A valine flanked by two glycines lies in a loop at the heart of our site, where it offers a binder both a greasy side chain and a stretch of accessible backbone. It belongs to a glutathione peroxidase from Pseudoroseomonas, or possibly one domain of it, and our binder is an antibody Fv. Every complex you meet here is a computer model, and every outcome is a prediction drawn from such models, with nothing measured.

Here is the target: MSTDTPPDRLSSNPKSPHYDAAAIERGVGVRFKGVEKNNVDEYCVSEGWVRLTLGNSVDRKGNPMTMKLQGTVEPYFRDAG

And here is the starting Fv: VH: QVQLQESGPGLVAPSQSLSITCTVSGFSLTRSRVNWVRQPPGKGLEWLGMIRSDGSTSYNSALKSRLSISKDNSKSQVFLKMNSLHTDDTARYYCARSKKAALYYWGQGTTLTVSS VL: DIVLTQSPASLSASVGETVTITCRASGNFFQSVAWYQQKQGKSPQLLVYYSKKLKDGVPSRFSGSGSGTQYSLKINSLQPEDFGSYYCQHKGRGSLTFGGGTKLEIK

The predicted pose of the binder on its target:
């Protein structure tokens, strides 16, 4: 049975080469190490990482602070589940 | 033509249980997801839970201990049961079919009043 | 679970005006929202899915926009039949969340 799955790598940044408007439009959820993560701004399944925003924390230029974590990544379309 | 219609008891005493039936037509419960939503008088919408095509369920975490959703695919019916009713459970109860991450088709709703 | 915060909670406007209702999500940057209209005494009706796509039959004066954590529903040239309540909605895995609603009243 074939499954409809999001891209291997997806960025929420429109300037990124990994930005995919059509995929994001459908809504993409991300499970990381079996746990739903609601603060992912980029992931890569094949390289096994997520980039998480750190709440409301910002750097000196006002950009969201992020953290990259290694582990199993399972993206899914929100309109499928 | 897709239709959903809720039917329930109308009035129930506190501490008793609610049972509401959603009868559907124009689609198959074996290939669809059905959601329950309620709305207290004058207030917003509250999602209660859903049942998937395979019979698995998910519930609003705040209400999960009191809720049970089941279905009978052959009768095209989905059932909502809620235990230990309070007057705060007074609301209009809707069933709705989801598509594309949204609730595309809604029933007319049925009103439940929880009163002594 | 993601929390949806709608604003304003209520709004008065005249026929012919353009109004915008906003919905802010508490997390995840790959979100998709739906918008619903509910007229008094009626069931909610879907207006917008996938944040910006109109359900068939919805007038083009309605438009959805937004990305990331900020989403909006815009109603151009308000008509008498547009008064009622509006809700945004998000779907996660095994969950569905509504915003608190916006009541749109005739001035």
């Amino acid at each position: 049975m074939s499954t409809d799955t999001p891209p291997d790598r997806l960025s929420s940044n429109p300037k990124s080469p990994h930005y995919d408007a059509a995929a994001i439009e459908r809504g993409v959820g991300v499970r990381f190490k079996g746990v739903e993560k609601n603060n992912v701004d980029e992931y890569c399944v094949s390289e096994g990482w997520v980039r998480l925003t750190l709440g409301n924390s910002v750097d000196r230029k006002g950009n969201p602070m992020t953290m990259k974590l290694q582990g199993t990544v399972e993206p899914y379309f929100r309109d499928a589940g | 033509q897709v239709q959903l219609q809720e039917s329930g008891p109308g009035l129930v005493a506190p501490s008793q249980s609610l049972s509401i039936t959603c009868t559907v037509s124009g689609f198959s419960l074996t290939r669809s997801r059905v959601n329950w939503v309620r709305q207290p008088p004058g207030k917003g919408l509250e999602w209660l839970g859903m049942i998937r095509s395979d019979g698995s369920t998910s519930y609003n975490s705040a209400l999960k201990s009191r809720l049970s959703i089941s279905k009978d695919n052959s009768k095209s019916q989905v059932f909502l049961k809620m235990n230990s009713l309070h007057t705060d459970d007074t609301a209009r109860y809707y069933c709705a079919r989801s598509k594309k991450a949204a609730l595309y088709y809604w029933g007319q709703g049925t009103t439940l009043t929880v009163s002594s | 679970d993601i929390v949806l915060t709608q604003s304003p909670a209520s709004l008065s406007a005249s026929v012919g005006e353009t109004v915008t209702i906003t919905c802010r999500a508490s997390g995840n940057f790959f979100q998709s929202v739906a918008w619903y209209q509910q007229k008094q005494g009626k069931s909610p009706q879907l207006l917008v899915y996938y944040s910006k796509k109109l359900k068939d039959g919805v007038p083009s004066r309605f438009s959805g926009s937004g990305s990331g954590t900020q989403y909006s529903l815009k109603i151009n040239s308000l008509q008498p039949e547009d008064f009622g309540s509006y809700y945004c909605q998000h779907k996660g895995r095994g969950s569905l969340t509504f915003g608190g609603g916006t009541k749109l009243e005739i001035k």

We number each chain sequentially. Binder residues are marked VH or VL, and unmarked residues are the target's. Our valine is Val28. VL Phe30 pairs backbone to backbone with it and nestles among Leu10, Ile24, Val30, Val40 and Tyr43. Around them lie Glu25 on a helix, Asp41 and Thr53 on strands, and Arg78 and Asp79 in a loop. Each trial is compared with the incumbent, the best design so far.

## Trial 1: VL F29L and S32G

We begin in CDR-L1 with VL F29L and S32G, and the modelled interaction gets much weaker. VL Phe29 lies against Asp41 and Thr53, whereas leucine keeps only Asp41. Glycine cannot make the hydrogen bond from VL Ser32 to the Glu25 backbone, and the salt bridge from VL Lys53 to Glu25 also goes. Either replacement could be responsible.

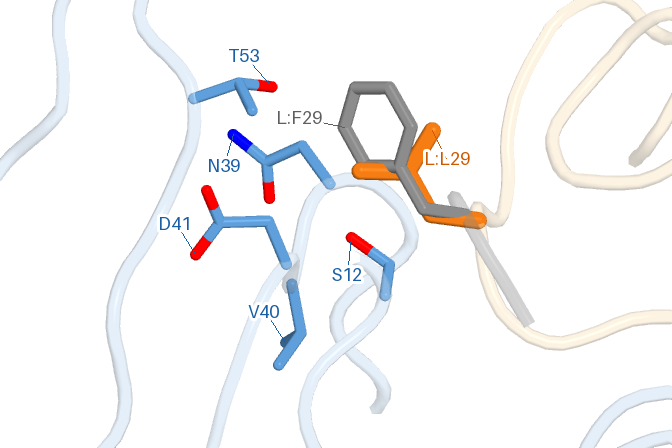
VL F29L near Asp41 and Thr53, with the old side chain in gray, the new one in orange and target residues in blue. Only one of the repeated predictions is pictured each time, with dashes for its possible hydrogen bonds; the discussion ignores those that don't recur across predictions.

## Trial 2: VL S32W

VL S32W, on its own, is predicted to be strongly deleterious. The small serine donates a hydrogen bond to the Glu25 backbone, while the tryptophan variant has no reliable placement on the target. There is probably too little room beside the helix for an indole ring.

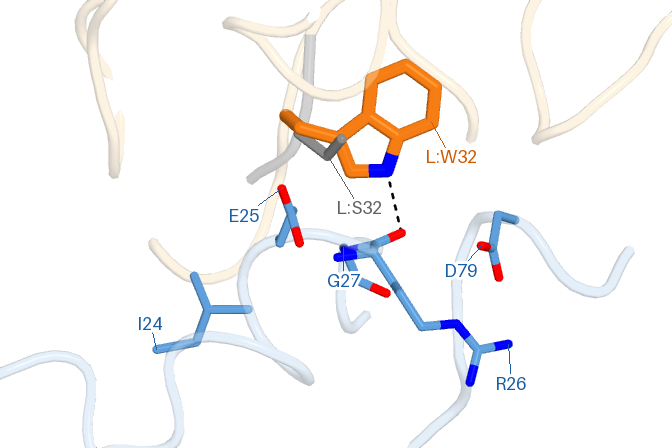
VL S32W beside Ile24, Glu25 and Arg26.

## Trial 3: VL F29P and Y50F

Pair VL F29P with Y50F in CDR-L2, and the modelled interaction weakens sharply. Proline removes the ring covering Asp41 and Thr53 and constrains the loop. Phenylalanine lacks the hydroxyl with which VL Tyr50 bonds to Asp79. The model cannot place this variant with confidence, so we have no new contacts to read.

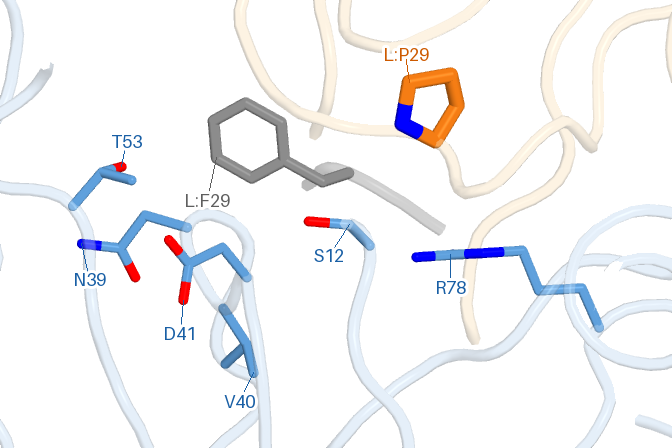
VL F29P, laid onto the earlier design's pose, near Asp41 and Thr53.

## Trial 4: VH D54S, VL G92L and R93L

VH D54S in CDR-H2, with VL G92L and R93L in CDR-L3, is predicted to be deleterious. VH position 54 makes no lasting contact either way, and VL Leu92 only grazes Arg78. VL Leu93 still rests on Tyr76 but lacks the arginine's backbone hydrogen bond to it and its contact with Arg31. Removing a positive charge from beside Arg31 sounds helpful, but any gain is outweighed in this combination.

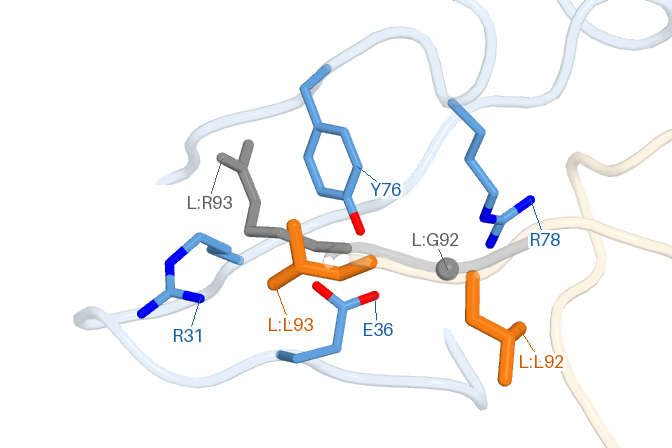
VL R93L and G92L near Arg31, Tyr76 and Arg78.

## Trial 5: VL F30D and S32P

With VL F30D and S32P, the modelled interaction becomes far weaker, and no dependable pose emerges. Aspartate offers a short, charged side chain to the largely hydrophobic pocket that holds VL Phe30, which is likely to be costly. Proline removes the serine's hydrogen bond to Glu25, but this pair cannot tell us its separate effect.

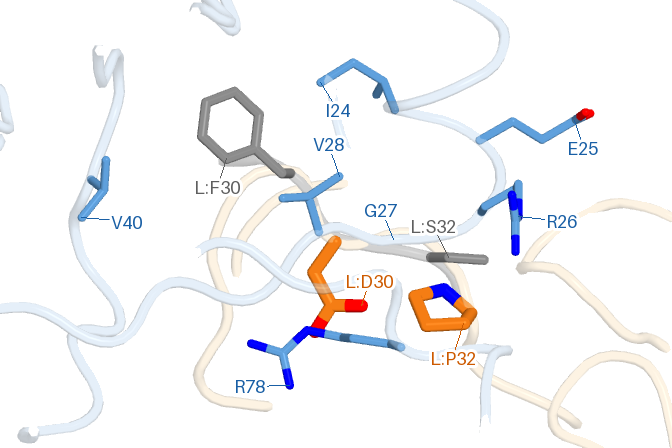
VL F30D and S32P near Ile24, Glu25, Val28 and Val40.

## Trial 6: VL R93P

VL R93P is predicted to be neutral, and the incumbent stays. Proline keeps the contact with Tyr76 and gives up both the backbone hydrogen bond and the approach to Arg31. Perhaps relief from charge repulsion balances those losses. Arginine, then, seems dispensable here.

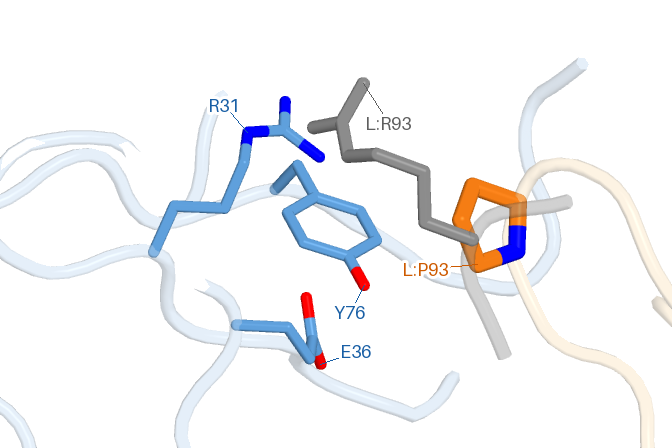
VL R93P near Arg31 and Tyr76.

## Trial 7: VL F29M

Next comes VL F29M, and the modelled interaction gets weaker. Methionine touches Ser12 and leaves Asp41 and Thr53, where the phenylalanine lies. Since this replacement comes alone, we can infer that hydrophobicity is not enough: a flat, rigid ring seems to cover these strands better than a flexible chain.

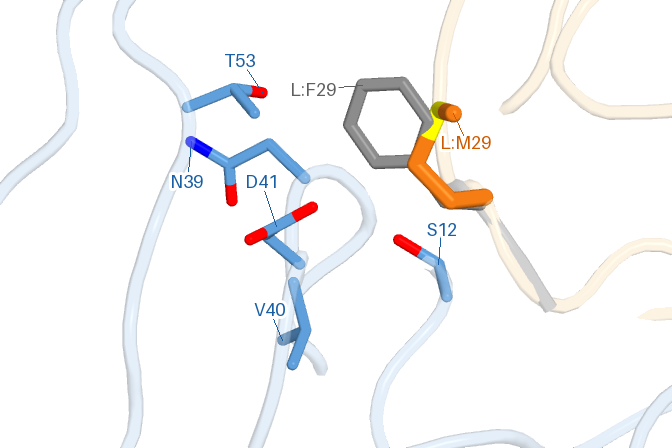
VL F29M among Ser12, Asp41 and Thr53.

## Trial 8: VH R33P

In CDR-H1, VH R33P is predicted to be neutral and is not kept. The arginine only brushes Asp79, Ala80 and Gly81, and proline makes no persistent contact, so there is apparently little to lose in this pose. Elsewhere, VL Ser32 settles against Glu25 and VL Arg93 stops packing against Arg31.

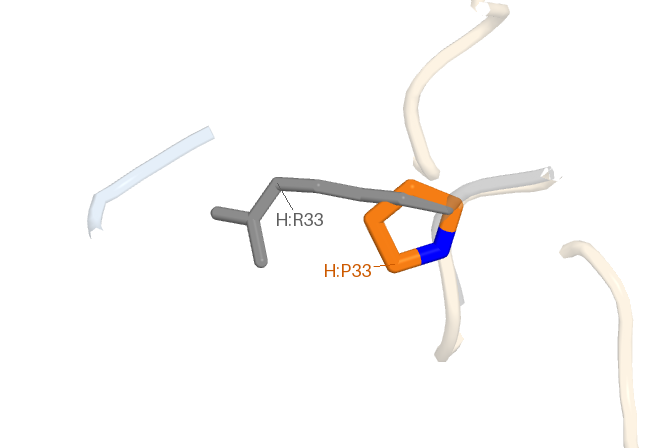
VH R33P, with the old binder laid onto the new pose and no target residue close enough to draw.

## Trial 9: VL F29L and Y50V

The prediction for VL F29L with Y50V is strongly deleterious. Both aromatic rings go, one from Asp41 and Thr53, the other from Glu25, Arg26 and Asp79. The smaller aliphatic side chains probably cannot cover those surfaces, though the pose is too uncertain to check. The starting design remains the incumbent.

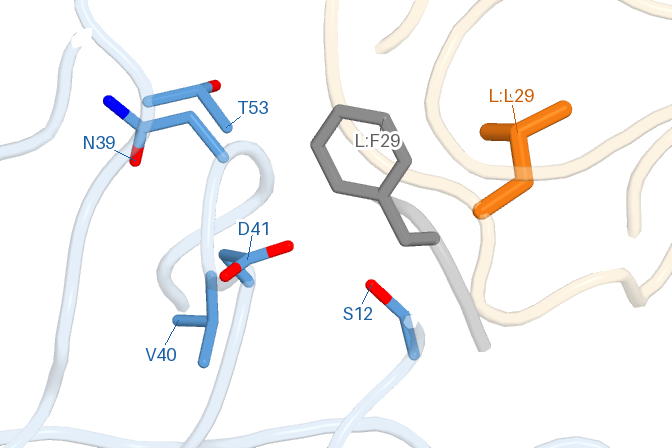
VL F29L near Val40, Asp41 and Thr53.

## Trial 10: VH A101S and VL S32P

Now we combine VH A101S in CDR-H3 with VL S32P, and the modelled interaction gets stronger. VL Pro32 packs against Glu25 in place of the serine's hydrogen bond, and its ring may steady CDR-L1. VH Ser101 gives up the alanine's contact with Asp79 and just reaches Glu25. VL Arg93 gains a salt bridge to Glu36, while VL Tyr50 loses its hydrogen bond to Asp79 and VL Lys91 its bond to the Arg78 backbone.

We cannot divide the credit, and both replacements enter the incumbent. Since proline can be accommodated here, the aspartate looks the likelier culprit in trial 5.

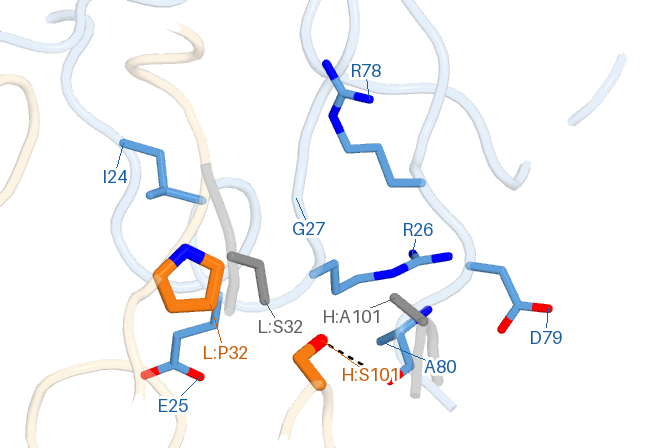
VL S32P and VH A101S near Glu25, Arg26 and Asp79.

## Trial 11: VL K91R

VL K91R, in CDR-L3, is predicted to be beneficial, and we carry it forward. In the incumbent, the lysine only skims Asp79, whereas arginine forms a hydrogen bond to the Arg26 backbone. The charge is unchanged, so the gain plausibly comes from the reach and extra donors of the guanidinium group.

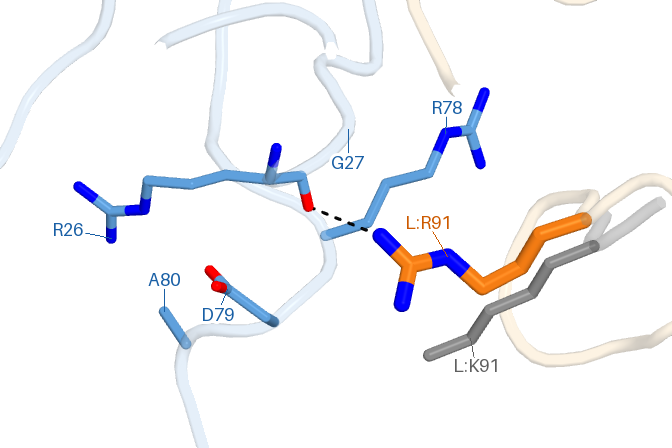
VL K91R near Arg26, Arg78 and Asp79.

## Trial 12: VH K99E, VL Q31F and R93S

When we make VH K99E in CDR-H3 together with VL Q31F and R93S, the modelled interaction strengthens. VL Gln31 hardly engages the target, but phenylalanine lies across Gly27, Val28 and Gly29, where the glycines leave room for a flat ring. VL Ser93 removes the positive charge near Arg31, hydrogen bonds to Tyr76, and packs against Tyr76 and Arg78. VH position 99 has no stable contact before or after.

There are possible costs, as VH Arg52 comes near the like-charged Arg78 and VL Asn28 loses a hydrogen bond to that residue. All three replacements join the incumbent, with their individual shares unknown.

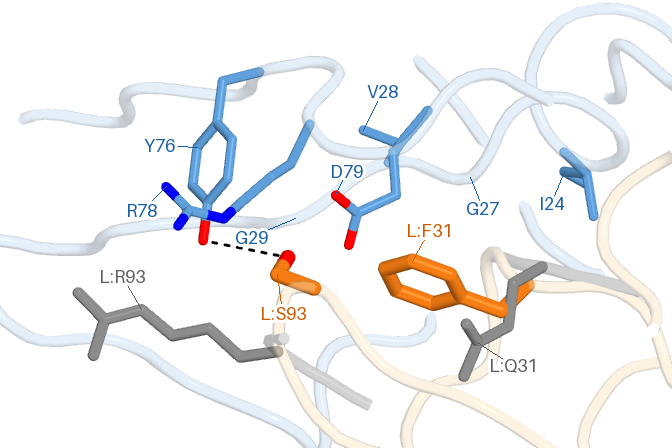
VL R93S and Q31F near Gly27, Val28, Gly29, Tyr76 and Arg78.

## Trial 13: VH R33L, VL F31W and P32V

Together, VH R33L, VL F31W and P32V are predicted to be highly deleterious. In this incumbent VH Arg33 bonds to the Asp79 backbone, which a leucine side chain cannot do. VL Trp31 leaves the Val28 loop for Arg78, and VL Val32 contacts Arg26 and Gly27 instead of Glu25. The pose shifts, and VH Ser101 exchanges the hydrogen bond it now makes to the Glu25 backbone for bonds to Arg78 and Asp79. The new bonds apparently do not repay the disturbed fit.

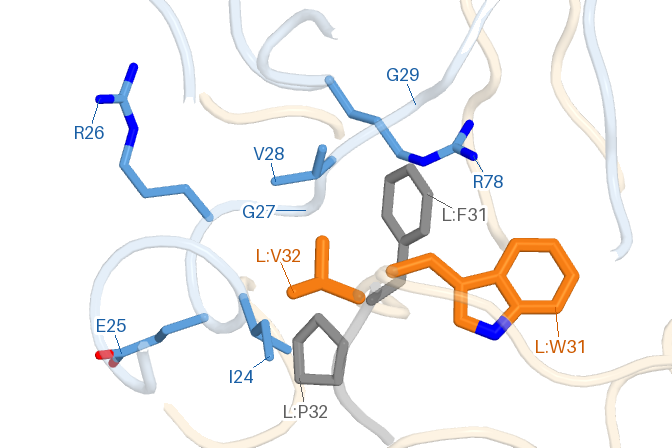
VL F31W and P32V near Glu25, Gly27, Val28 and Arg78.

## Trial 14: VH R52P, VL G27N and K53R

VH R52P in CDR-H2, VL G27N in CDR-L1 and VL K53R in CDR-L2 make the modelled interaction much weaker. Locally, each looks reasonable: proline removes the charge near Arg78, asparagine packs against Asn38, and arginine keeps the salt bridge to Glu25. However, framework residue VL Ile2 loses Asn38, VL Phe30 loses Glu42, and VH Ser101 loses its bond to Glu25. Altered loop shapes may be involved, but the contacts do not single out a cause.

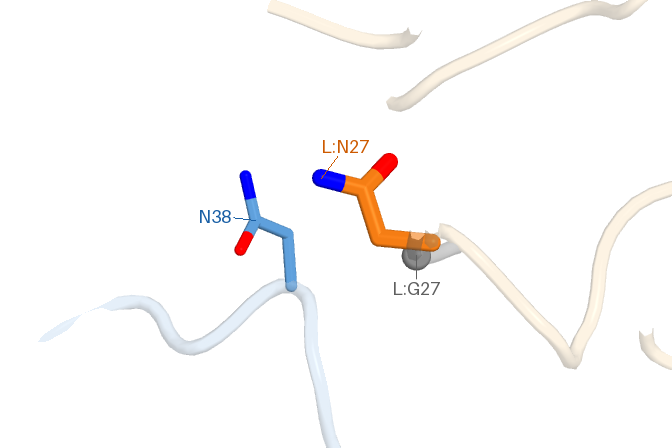
VL G27N beside Asn38.

## Trial 15: VL F29G and G94S

For VL F29G with G94S, the prediction is markedly deleterious. VL Phe29 by now spans Asn39, Val40, Asp41 and Thr53, and glycine leaves little of that contact. The pose shifts, and a new hydrogen bond from VL Asn28 to Asp41 does not rescue it. VL position 94, in CDR-L3, has no regular contact in either form. The missing ring is the natural suspect, in line with trial 7.

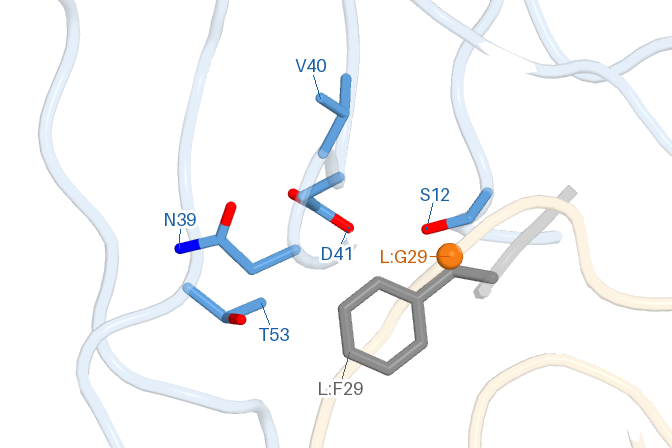
VL F29G near Ser12, Val40, Asp41 and Thr53.

## Trial 16: VL F30D and S93K

Under VL F30D and S93K, the modelled interaction weakens greatly, and no trustworthy pose is found. Again aspartate replaces the ring in the hydrophobic pocket. Lysine, meanwhile, trades the serine that bonds to Tyr76 for a positive charge near Arg78. Both may hurt, although the result echoes trial 5, which shares the aspartate.

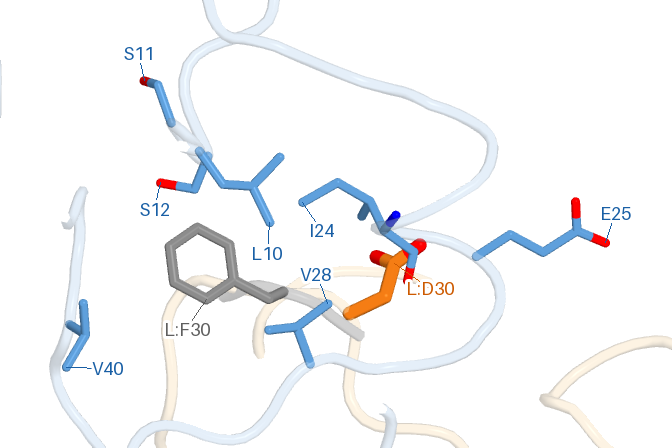
VL F30D among Leu10, Ile24, Val28 and Val40.

## Trial 17: VL G27A and S93G

VL G27A with S93G is predicted to be strongly deleterious. VL Gly93 makes backbone hydrogen bonds to Asn38 and Arg78 but loses the serine's hold on Tyr76. VL Ala27 has no sustained contact, and VL Ile2 parts from Asn38. Adding a glycine to one loop and taking one from another may change the shapes both prefer.

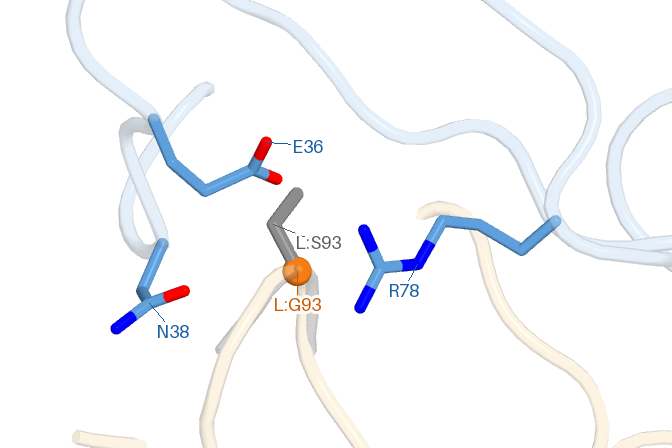
VL S93G, with the old binder laid onto the new pose, near Glu36, Asn38 and Arg78.

## Trial 18: VH R52F, VL G27S and S93G

With VH R52F, VL G27S and S93G, the modelled interaction is far weaker. VH Phe52 removes the charge near Arg78 but finds no steady partner. VL Ser27 packs against Asn38 while VL Ile2 loses it, as has happened in every variant replacing VL Gly27. VL Gly93 merely grazes Arg78 and lacks the bond to Tyr76. As in trial 17, we cannot separate these effects.

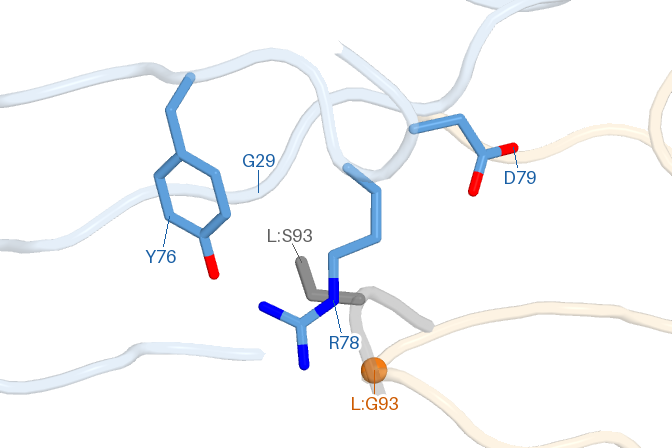
VL S93G near Tyr76, Arg78 and Asp79.

## What this target wants

The best design overall comes from trial 12 and carries VH K99E and A101S with VL Q31F, S32P, K91R and R93S. Its modelled interaction is much stronger than that of the starting design, and its interface is predicted with confidence.

Here is its sequence: VH: QVQLQESGPGLVAPSQSLSITCTVSGFSLTRSRVNWVRQPPGKGLEWLGMIRSDGSTSYNSALKSRLSISKDNSKSQVFLKMNSLHTDDTARYYCARSEKSALYYWGQGTTLTVSS VL: DIVLTQSPASLSASVGETVTITCRASGNFFFPVAWYQQKQGKSPQLLVYYSKKLKDGVPSRFSGSGSGTQYSLKINSLQPEDFGSYYCQHRGSGSLTFGGGTKLEIK

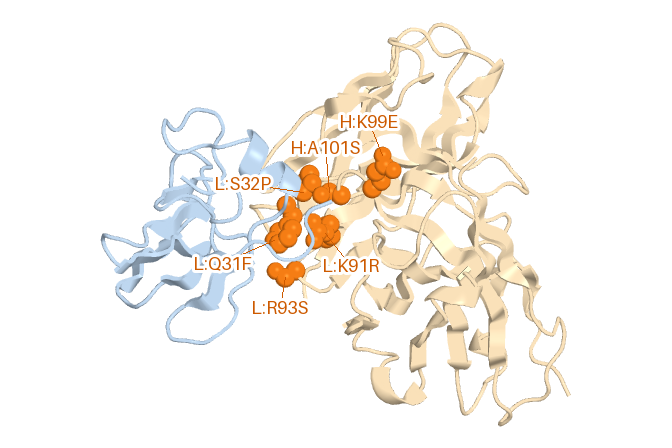
The final complex, with the target in pale blue, the binder in pale orange and side chains that differ from the start as orange spheres.

The predictions favor an interface built on CDR-L1, with a run of phenylalanines. VL Phe29 covers the surface around Asp41 and Thr53, VL Phe30 fills the hydrophobic pocket while pairing with the Val28 backbone, and VL Phe31 lies over the glycine-flanked loop. Next to them, a compact proline at VL position 32 fits against Glu25.

Around that core, the models favor well-placed polar groups. Glu25 takes a salt bridge from VL Lys53, packing from VL Tyr50 and a backbone hydrogen bond from VH Ser101. Asp79 takes a backbone hydrogen bond from VH Arg33 and, in the final model, a salt bridge from VL Arg91. A small hydroxyl side chain at VL position 93 suits Tyr76.

The predictions argue against giving up the ring at VL position 29, putting aspartate in the pocket or crowding VL position 32 with tryptophan. They also suggest keeping VL Gly27, VL Tyr50 and VH Arg52 and avoiding glycine at VL position 93. Treat those suggestions more cautiously, because each of those replacements, like the aspartate, is seen only in combination with others.